The binder covered a helical face of its target, a TraR/DksA family transcriptional regulator from Bacteroidota. Most of this surface lay along a helix near the N-terminus, where a hydrophobic strip ran between charged side chains. The binder was a nanobody, numbered here sequentially along its chain. All structures and binding effects described below were computed, not measured.

Target sequence: MKKTTDEIRLKVVAEIEKTEKTITKLEELSKPVTSTDAIGHVSRMNSINNDTVLAIPLNNAKIKLASLNKVMAQIGTDDFGKCLKCHKPIALGRILFRPQSLLCIKCAK

Starting binder: QVQLQESGGGLVQAGGSLRLSCAASGRTSSIDTMGWFRQAPGKEREFVAAVSRGGRIAYNADSVKGRFTISRDNAKNTVSLQMNSLKPEDTAVYYCAALSSSDDGGNFYIYWGQGTQVTVSS

The two are predicted to dock like this:
Amino acid sequence: MKKTTDEIRLKVVAEIEKTEKTITKLEELSKPVTSTDAIGHVSRMNSINNDTVLAIPLNNAKIKLASLNKVMAQIGTDDFGKCLKCHKPIALGRILFRPQSLLCIKCAK
Amino acid sequence: QVQLQESGGGLVQAGGSLRLSCAASGRTSSIDTMGWFRQAPGKEREFVAAVSRGGRIAYNADSVKGRFTISRDNAKNTVSLQMNSLKPEDTAVYYCAALSSSDDGGNFYIYWGQGTQVTVSS
């Protein structure tokens, strides 16, 4: 039904923005922090292992964004909602719960 | 809980421009993505454009890319569609749509306006 496709489209736009904000925030947390105390001295706060601790969630967010962009390009085409591996339909509940889904539950294992 | 009202439709000659506006009322703080859809006589409703809550992410259907611009003013709870270089095939009823979340964050609902007619004469 077209109602469901329209809902999924709007959800994908929302998820893209949320994911881009997450990436931006994680990238900002990876930068050295400069602060000025009450006497004007500049100090830098560096967290030990920040780059390592943030690398996994940042990479996961970038992968999610790439998947969302691919879903957005597929909406309205014959490829929408089909598993990339087996080409069978992805369950509607999976698409609604995980708009970035490109594989059916069986192939995602 | 969310009401949407479109305005700005009308009759325009091919090559002309129109600006559609959609005002949201009710539970407007729950509104996320907003968009425009259209339905021509005898056709299924089709996507035209969508814009994210923050206004940074916008998409247009291929058929209107380069001619239509969606924009959003969250202070006024409005979304607008600037339509330039209009063609007879753009003739349709245009519907405003809003994706809204529940207070508990579990569900999303789509709300529709009543529609505004756009007619492009050749």

At the outset, the binder's framework met one end of the helix: Arg45 formed a salt bridge with target Asp6, Phe37 and Trp112 leaned on that same residue, and Phe47 lay against target Arg9. CDR1 and CDR3 covered the middle, around target Leu10, while CDR2 reached target Glu17. Each round mutated the template, meaning the best design up to that point.

## Round 1: Ser52Thr

In this model, Ser52Thr appeared to leave the binder worse at binding the target. Ser52, in CDR2, had rested against target Glu17 and hydrogen-bonded to it. Threonine did the same and also reached target Val13, while binder Arg56 and Ala58 gained contacts. However, binder Thr33 lost its hydrogen bonds to the target backbone and its contact with Val13, suggesting that the added methyl disturbed the neighbouring fit. Serine stayed.

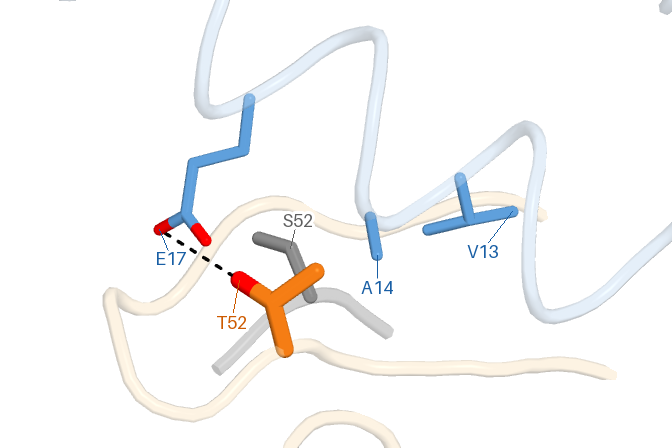
Ser52Thr beside target Val13, Ala14 and Glu17, with the old side chain gray, the new one orange and target residues blue. Throughout, dashed lines are the polar contacts of just the one model drawn; the description keeps to bonds found in a majority of the models.

## Round 2: Gly54Ser and Ile57Val

With Gly54Ser and Ile57Val together, predicted binding improved over the template. In CDR2, Gly54 had bonded to target Glu17 through its backbone; serine kept that link and added a side-chain hydrogen bond. The shorter Val57 still touched Glu17 but gave up target Ile16. A hydroxyl is a good partner for a carboxylate and may explain the gain, although neither mutation was tested alone. Both entered the template.

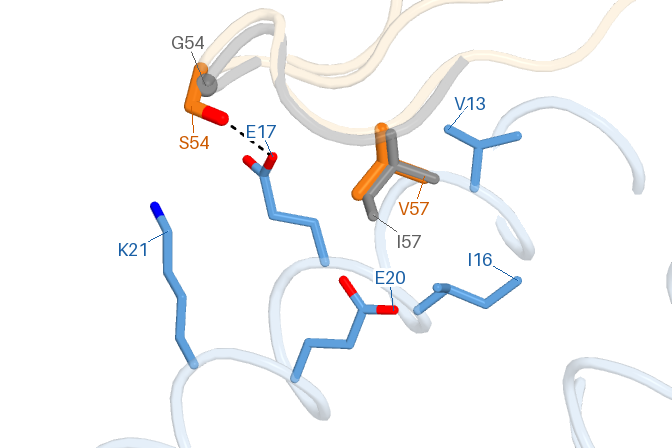
Gly54Ser and Ile57Val near target Ile16, Glu17 and Glu20.

## Round 3: Thr33Tyr and Ala97Val

The computed result for Thr33Tyr with Ala97Val was much weaker binding. Thr33, in CDR1, had hydrogen-bonded to the backbone of target Leu10 and Ala14 and nestled against Leu10 and Val13. Ala97, in CDR3, had only grazed Leu10. The variant could not be placed reliably on the target. Either larger side chain might have crowded the helix, and both were discarded.

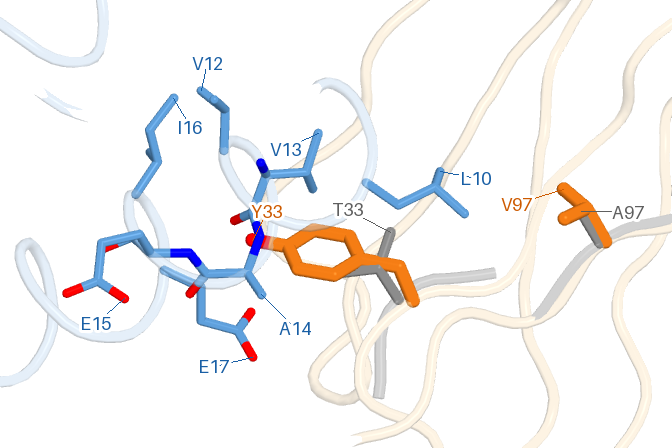
Thr33Tyr and Ala97Val laid onto the earlier design's pose, near target Leu10, Val13 and Ala14.

## Round 4: Ser52Phe

Swapped into the template, Ser52Phe was predicted to impair binding severely, and no dependable complex emerged. Phenylalanine has no hydroxyl to offer target Glu17, and its ring probably needed more room than serine had occupied. The template was unchanged.

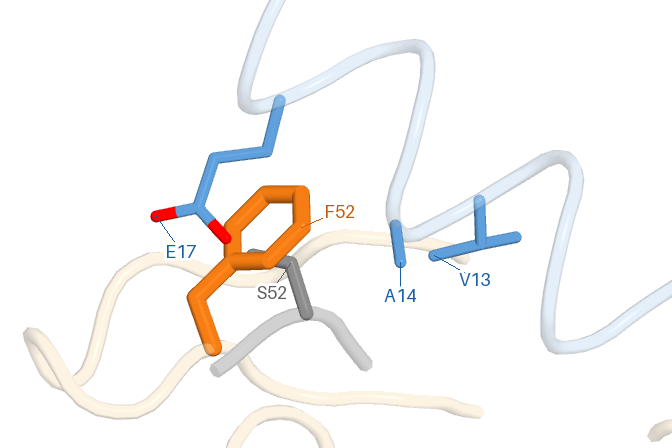
Ser52Phe with target Val13, Ala14 and Glu17.

## Round 5: Ser54Gln and Leu99Lys

Ser54Gln and Leu99Lys appeared, in the model, to make the binder far worse at binding. Ser54 had bonded to target Glu17, and Leu99, in CDR3, had lain against target Leu10 and Lys11. The new arrangement was too uncertain to read. Lysine may have been repelled by Lys11, or glutamine may have been too long to copy serine's bond. Neither was kept.

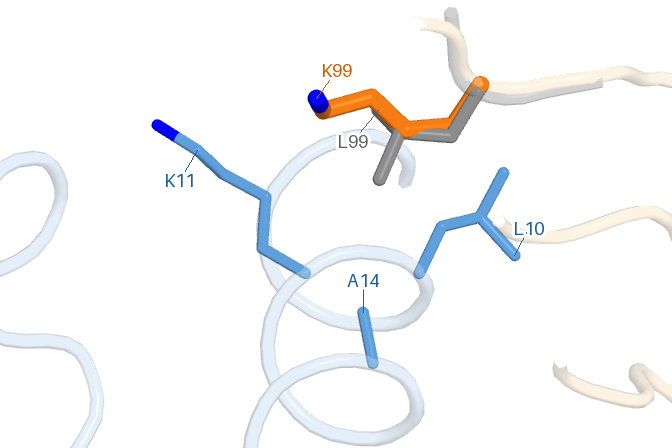
Leu99Lys laid onto the earlier design's pose, beside target Leu10, Lys11 and Ala14.

## Round 6: Thr33Asp

With Thr33Asp, predicted binding deteriorated sharply from the template's, leaving no trustworthy pose. This mutation isolated position 33. Threonine can donate a hydrogen bond to the target backbone while its methyl meets nonpolar neighbours such as Leu10 and Val13. Charged aspartate can do neither and is costly to bury, a likely reason for the loss. Threonine remained.

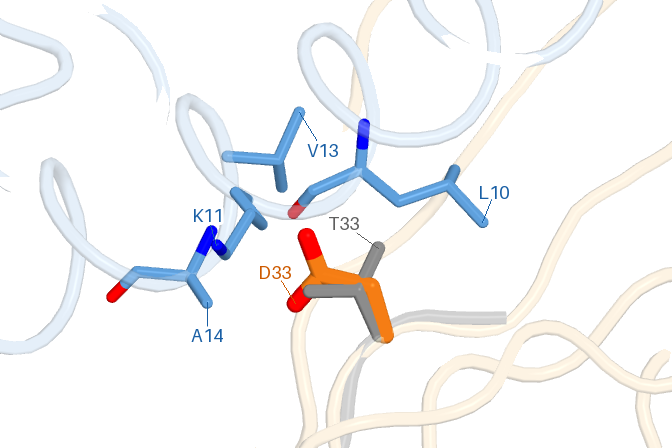
Thr33Asp laid onto the earlier design's pose, among target Leu10, Lys11, Val13 and Ala14.

## Round 7: Thr33Ile and Phe108Leu

Much weaker binding was computed for Thr33Ile with Phe108Leu, and the binder's placement was unresolved. Isoleucine is branched like threonine but lacks the hydroxyl for bonding to the target backbone. Leucine removed the CDR3 ring that had rested on target Lys11. Their effects could not be separated, and both were dropped.

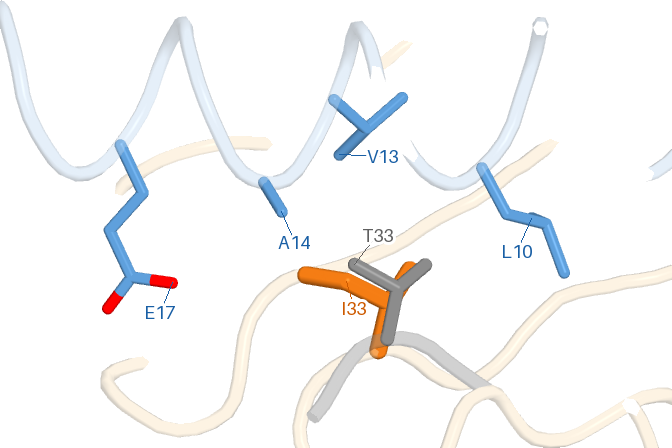
Thr33Ile beside target Leu10, Val13, Ala14 and Glu17.

## Round 8: Arg56Lys

Introduced into the template, Arg56Lys made essentially no difference to predicted binding. This CDR2 position only brushed target Glu17, before and after. Exchanging one long, positive side chain for another at such a light contact plausibly changed little. Arginine was retained.

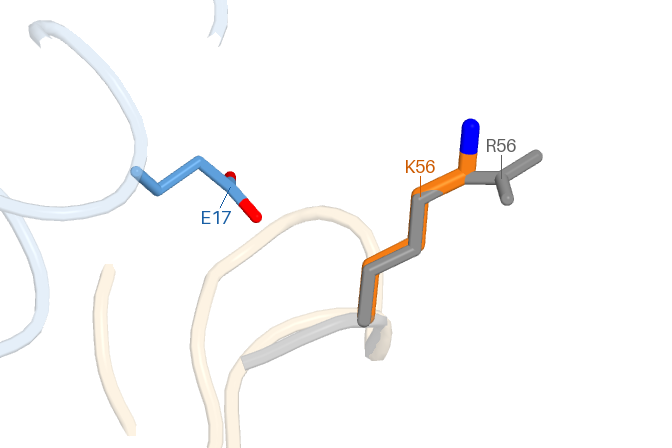
Arg56Lys near target Glu17.

## Round 9: Ser52His and Arg56Asn

In this model, Ser52His with Arg56Asn seemed to leave the binder far worse at binding, with no credible docked arrangement. Histidine can form hydrogen bonds, but its ring may not have fitted where serine met target Glu17. Arg56 had made only glancing contact, which made position 52 the likelier cause without proving it. The pair was set aside.

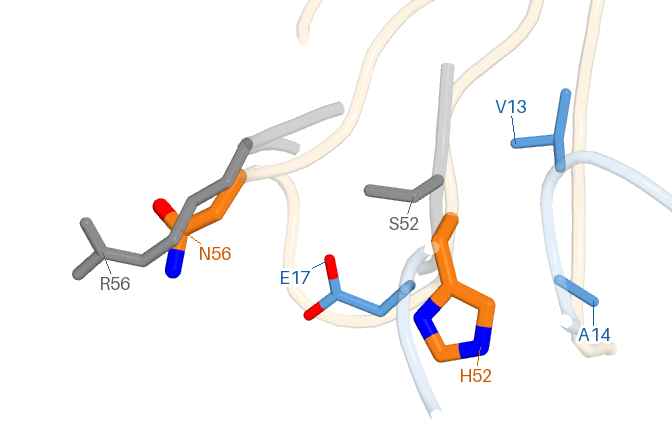
Ser52His and Arg56Asn with target Val13, Ala14 and Glu17.

## Round 10: Tyr59Leu

For Tyr59Leu, modelled binding fell well below the template's. Tyr59, in CDR2, had spanned target Val13, Ile16 and Met72, whereas leucine reached only Val13 and Met72. Binder Val57 picked up Ile16, and Arg56 formed a salt bridge with target Glu20, but these did not compensate. The patch seemed to need the breadth of a ring as well as hydrophobicity. Tyrosine stayed.

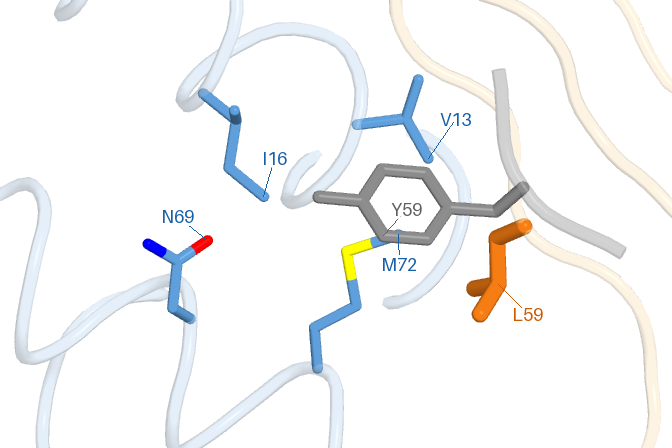
Tyr59Leu facing target Val13, Ile16, Asn69 and Met72.

## Round 11: Ser52Ala

The computation for Ser52Ala gave much weaker binding and no reliable pose. Alanine is smaller than serine, so crowding was an unlikely cause, and the missing hydroxyl pointed to the hydrogen bond with target Glu17. Taken with the earlier substitutions, this suggested that position 52 needed both small size and a hydroxyl. Serine was kept.

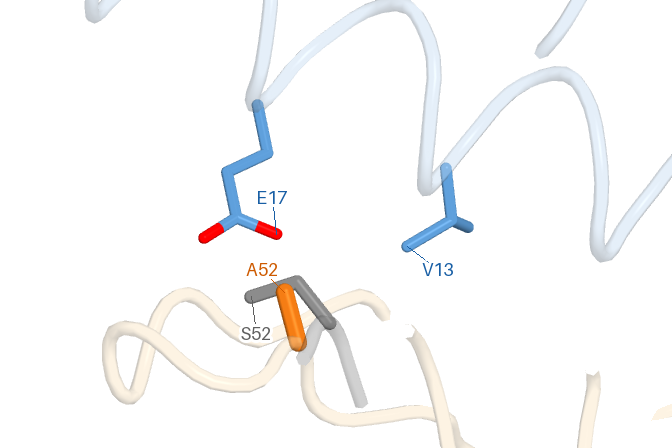
Ser52Ala beside target Val13 and Glu17.

## Round 12: Ala50His

Placed in the template, Ala50His was expected to impair binding greatly. Ala50, in CDR2, had made only faint contact with target Leu10 and Val13, yet with histidine the model found no convincing complex. A lightly touching residue may still have little space around it, and a polar ring probably suited this hydrophobic spot poorly. Alanine remained.

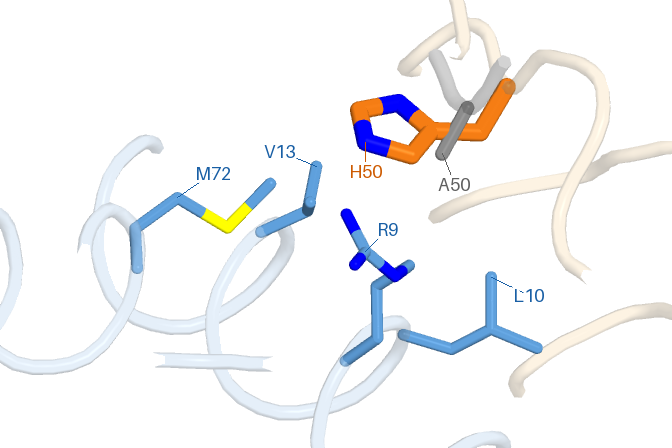
Ala50His near target Arg9, Leu10, Val13 and Met72.

## Round 13: Val51Phe and Val57Arg

Val51Phe and Val57Arg together appeared to make the modelled binder far worse at binding. Val51 had scarcely met target Val13, while Val57 had rested on target Glu17. Although arginine could in principle pair with that glutamate, no well-defined pose resulted. Either bulky replacement might have distorted CDR2, and neither was carried forward.

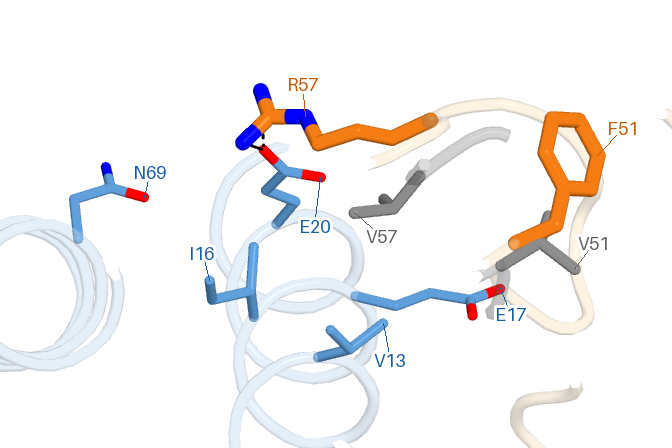
Val51Phe and Val57Arg with target Val13, Ile16, Glu17 and Glu20.

## Round 14: Ile110Val

With Ile110Val, predicted binding improved on the template's. In CDR3, isoleucine had by now been touching target Glu7 and Leu10, and valine kept both. The gains came elsewhere: binder Phe108 reached target Glu7 and Leu96, and Arg56 formed a salt bridge with target Glu20. Trimming the side chain may have let the binder settle more closely while preserving nonpolar cover for Leu10. Val110 joined the template.

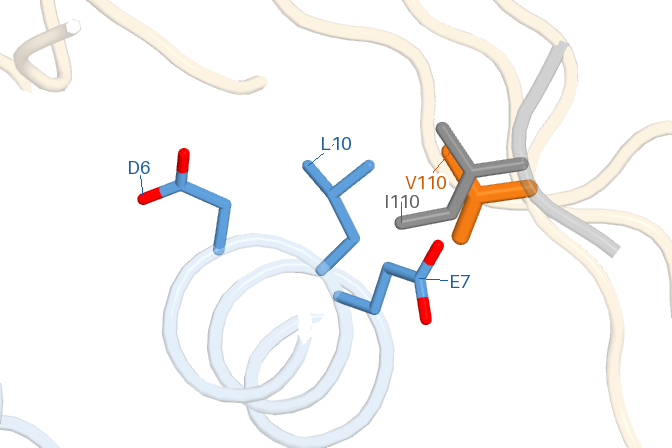
Ile110Val against target Asp6, Glu7 and Leu10.

## Round 15: Tyr59Asp

Computed binding for Tyr59Asp was far weaker. Aspartate made no lasting contact where tyrosine had covered target Val13, Ile16 and Met72. Binder Thr33 also lost its bonds to the target backbone and its contact with Leu10, although Arg56 leaned onto target Glu17 and Glu20. A short, charged side chain seemed ill suited to this nonpolar patch, and the ring may also have helped position the whole binder. The mutation was rejected.

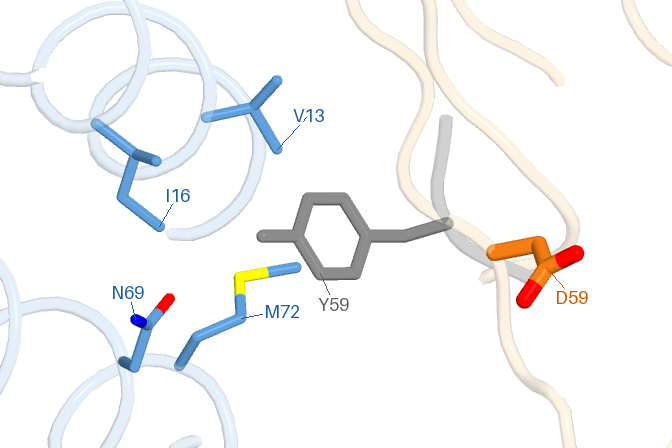
Tyr59Asp facing target Val13, Ile16, Asn69 and Met72.

## Round 16: Arg56Val

Swapped into the template, Arg56Val was predicted to damage binding heavily. The salt bridge to target Glu20 gave way to a contact with target Glu17, which binder Ser54 also pressed against. Meanwhile, binder Val57 lost Glu17, and Tyr59 lost target Val13 and Ile16. These shifts suggested that the branched, nonpolar valine had unsettled CDR2. Arginine stayed.

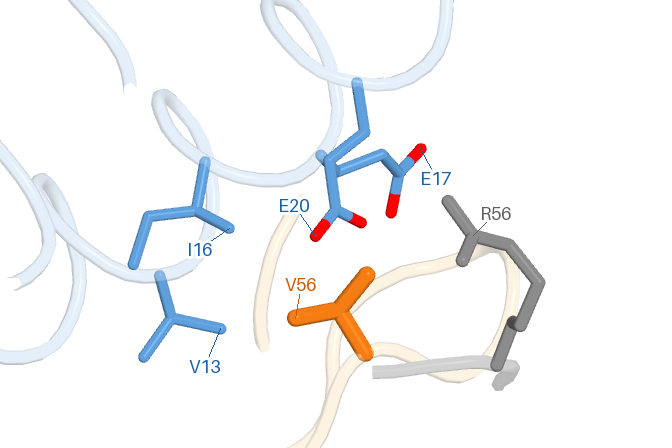
Arg56Val with target Val13, Ile16, Glu17 and Glu20.

## Round 17: Gly35Arg

In this model, Gly35Arg appeared to leave the binder much worse at binding, and its position on the target became uncertain. Gly35, in CDR1, had been just within reach of target Leu10. There was probably no room for a long, charged side chain beside that leucine. Glycine was retained.

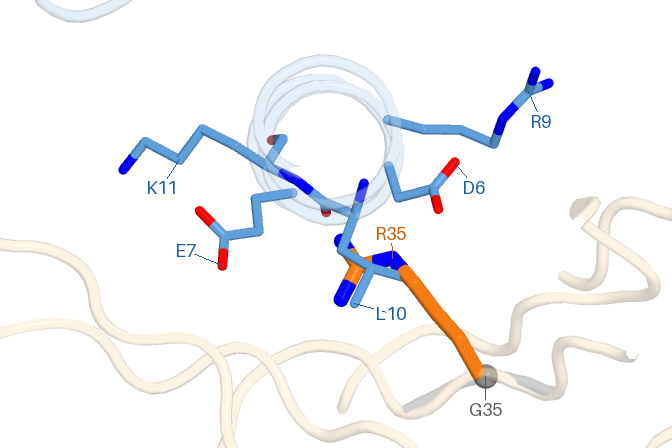
Gly35Arg laid onto the earlier design's pose, near target Asp6, Arg9 and Leu10.

## Round 18: Arg56Ser and Gly106Asp

With Arg56Ser and Gly106Asp, predicted binding held roughly steady against the template. Ser56 traded the salt bridge with target Glu20 for a hydrogen bond to target Glu17. In CDR3, Asp106 touched target Phe97, where glycine had made no consistent contact. The salt bridge therefore looked replaceable, although the mutations could have offset each other. Neither was adopted.

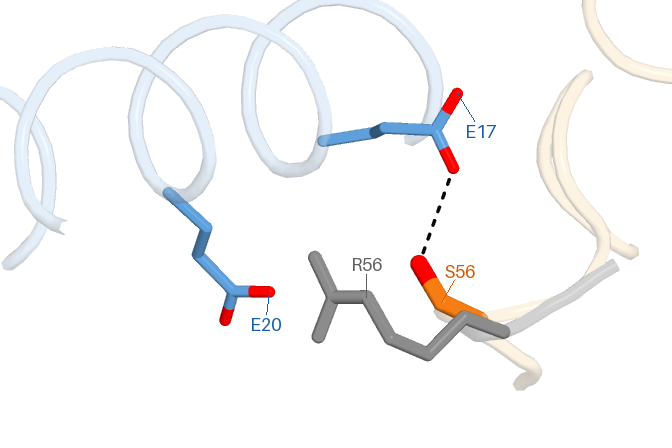
Arg56Ser beside target Glu17 and Glu20.

## Round 19: Leu99Tyr

The computed result for Leu99Tyr was essentially unaltered binding. Tyrosine kept leucine's contacts with target Leu10 and Lys11 and extended to Ala14, while binder Arg56 lost its salt bridge with target Glu20. Position 99 evidently had room for a ring, but the broader contact brought no net gain. Leucine remained.

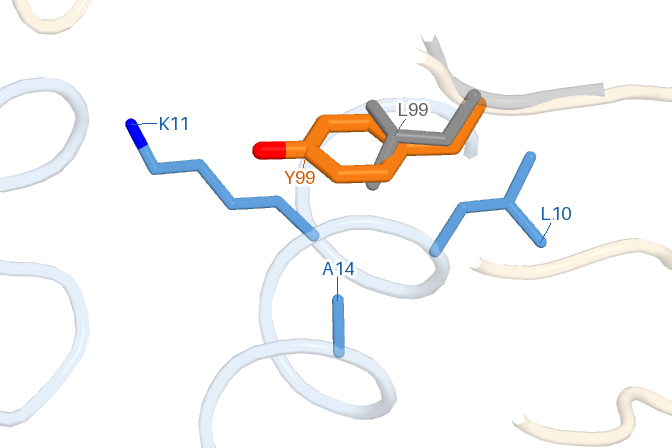
Leu99Tyr against target Leu10, Lys11 and Ala14.

## What the target asked of a binder

The best design was the template from round 14, carrying Gly54Ser, Ile57Val and Ile110Val. It was predicted to bind far better than the starting binder, with moderate confidence in the modelled interface.

Final binder: QVQLQESGGGLVQAGGSLRLSCAASGRTSSIDTMGWFRQAPGKEREFVAAVSRSGRVAYNADSVKGRFTISRDNAKNTVSLQMNSLKPEDTAVYYCAALSSSDDGGNFYVYWGQGTQVTVSS

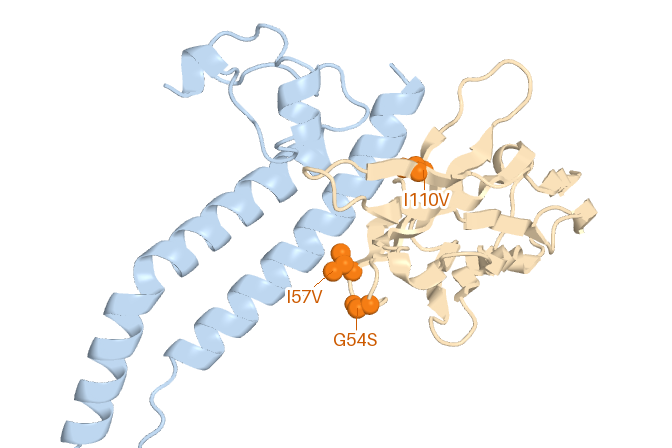
The whole final complex, with the target pale blue, the binder pale orange and side chains that differ from the start as orange spheres.

The predictions favored a close fit along the helix, with small hydroxyl-bearing residues at its polar contact points. Binder Thr33 bonded to the backbone of target Leu10 and Ala14, while Ser52 and Ser54 bonded to target Glu17. Every variant that replaced one of these fared worse, though some also carried another mutation.

On the nonpolar surface, the predictions favored a broad aromatic side chain at binder position 59, over target Val13, Ile16 and Met72. Near target Leu10, they preferred valine to isoleucine at 110 and accepted leucine or tyrosine at 99. Binder Phe108 and the framework residues around target Asp6 and Arg9 completed the interface, but were not varied in isolation. Position 56, near target Glu17 and Glu20, tolerated arginine, lysine or, alongside Gly106Asp, serine.

The changes the predictions disfavored were large side chains at binder positions 35, 50 and 52, loss of the hydroxyl at 52, aspartate at 33 or 59, a smaller hydrophobe at 59, and valine at 56.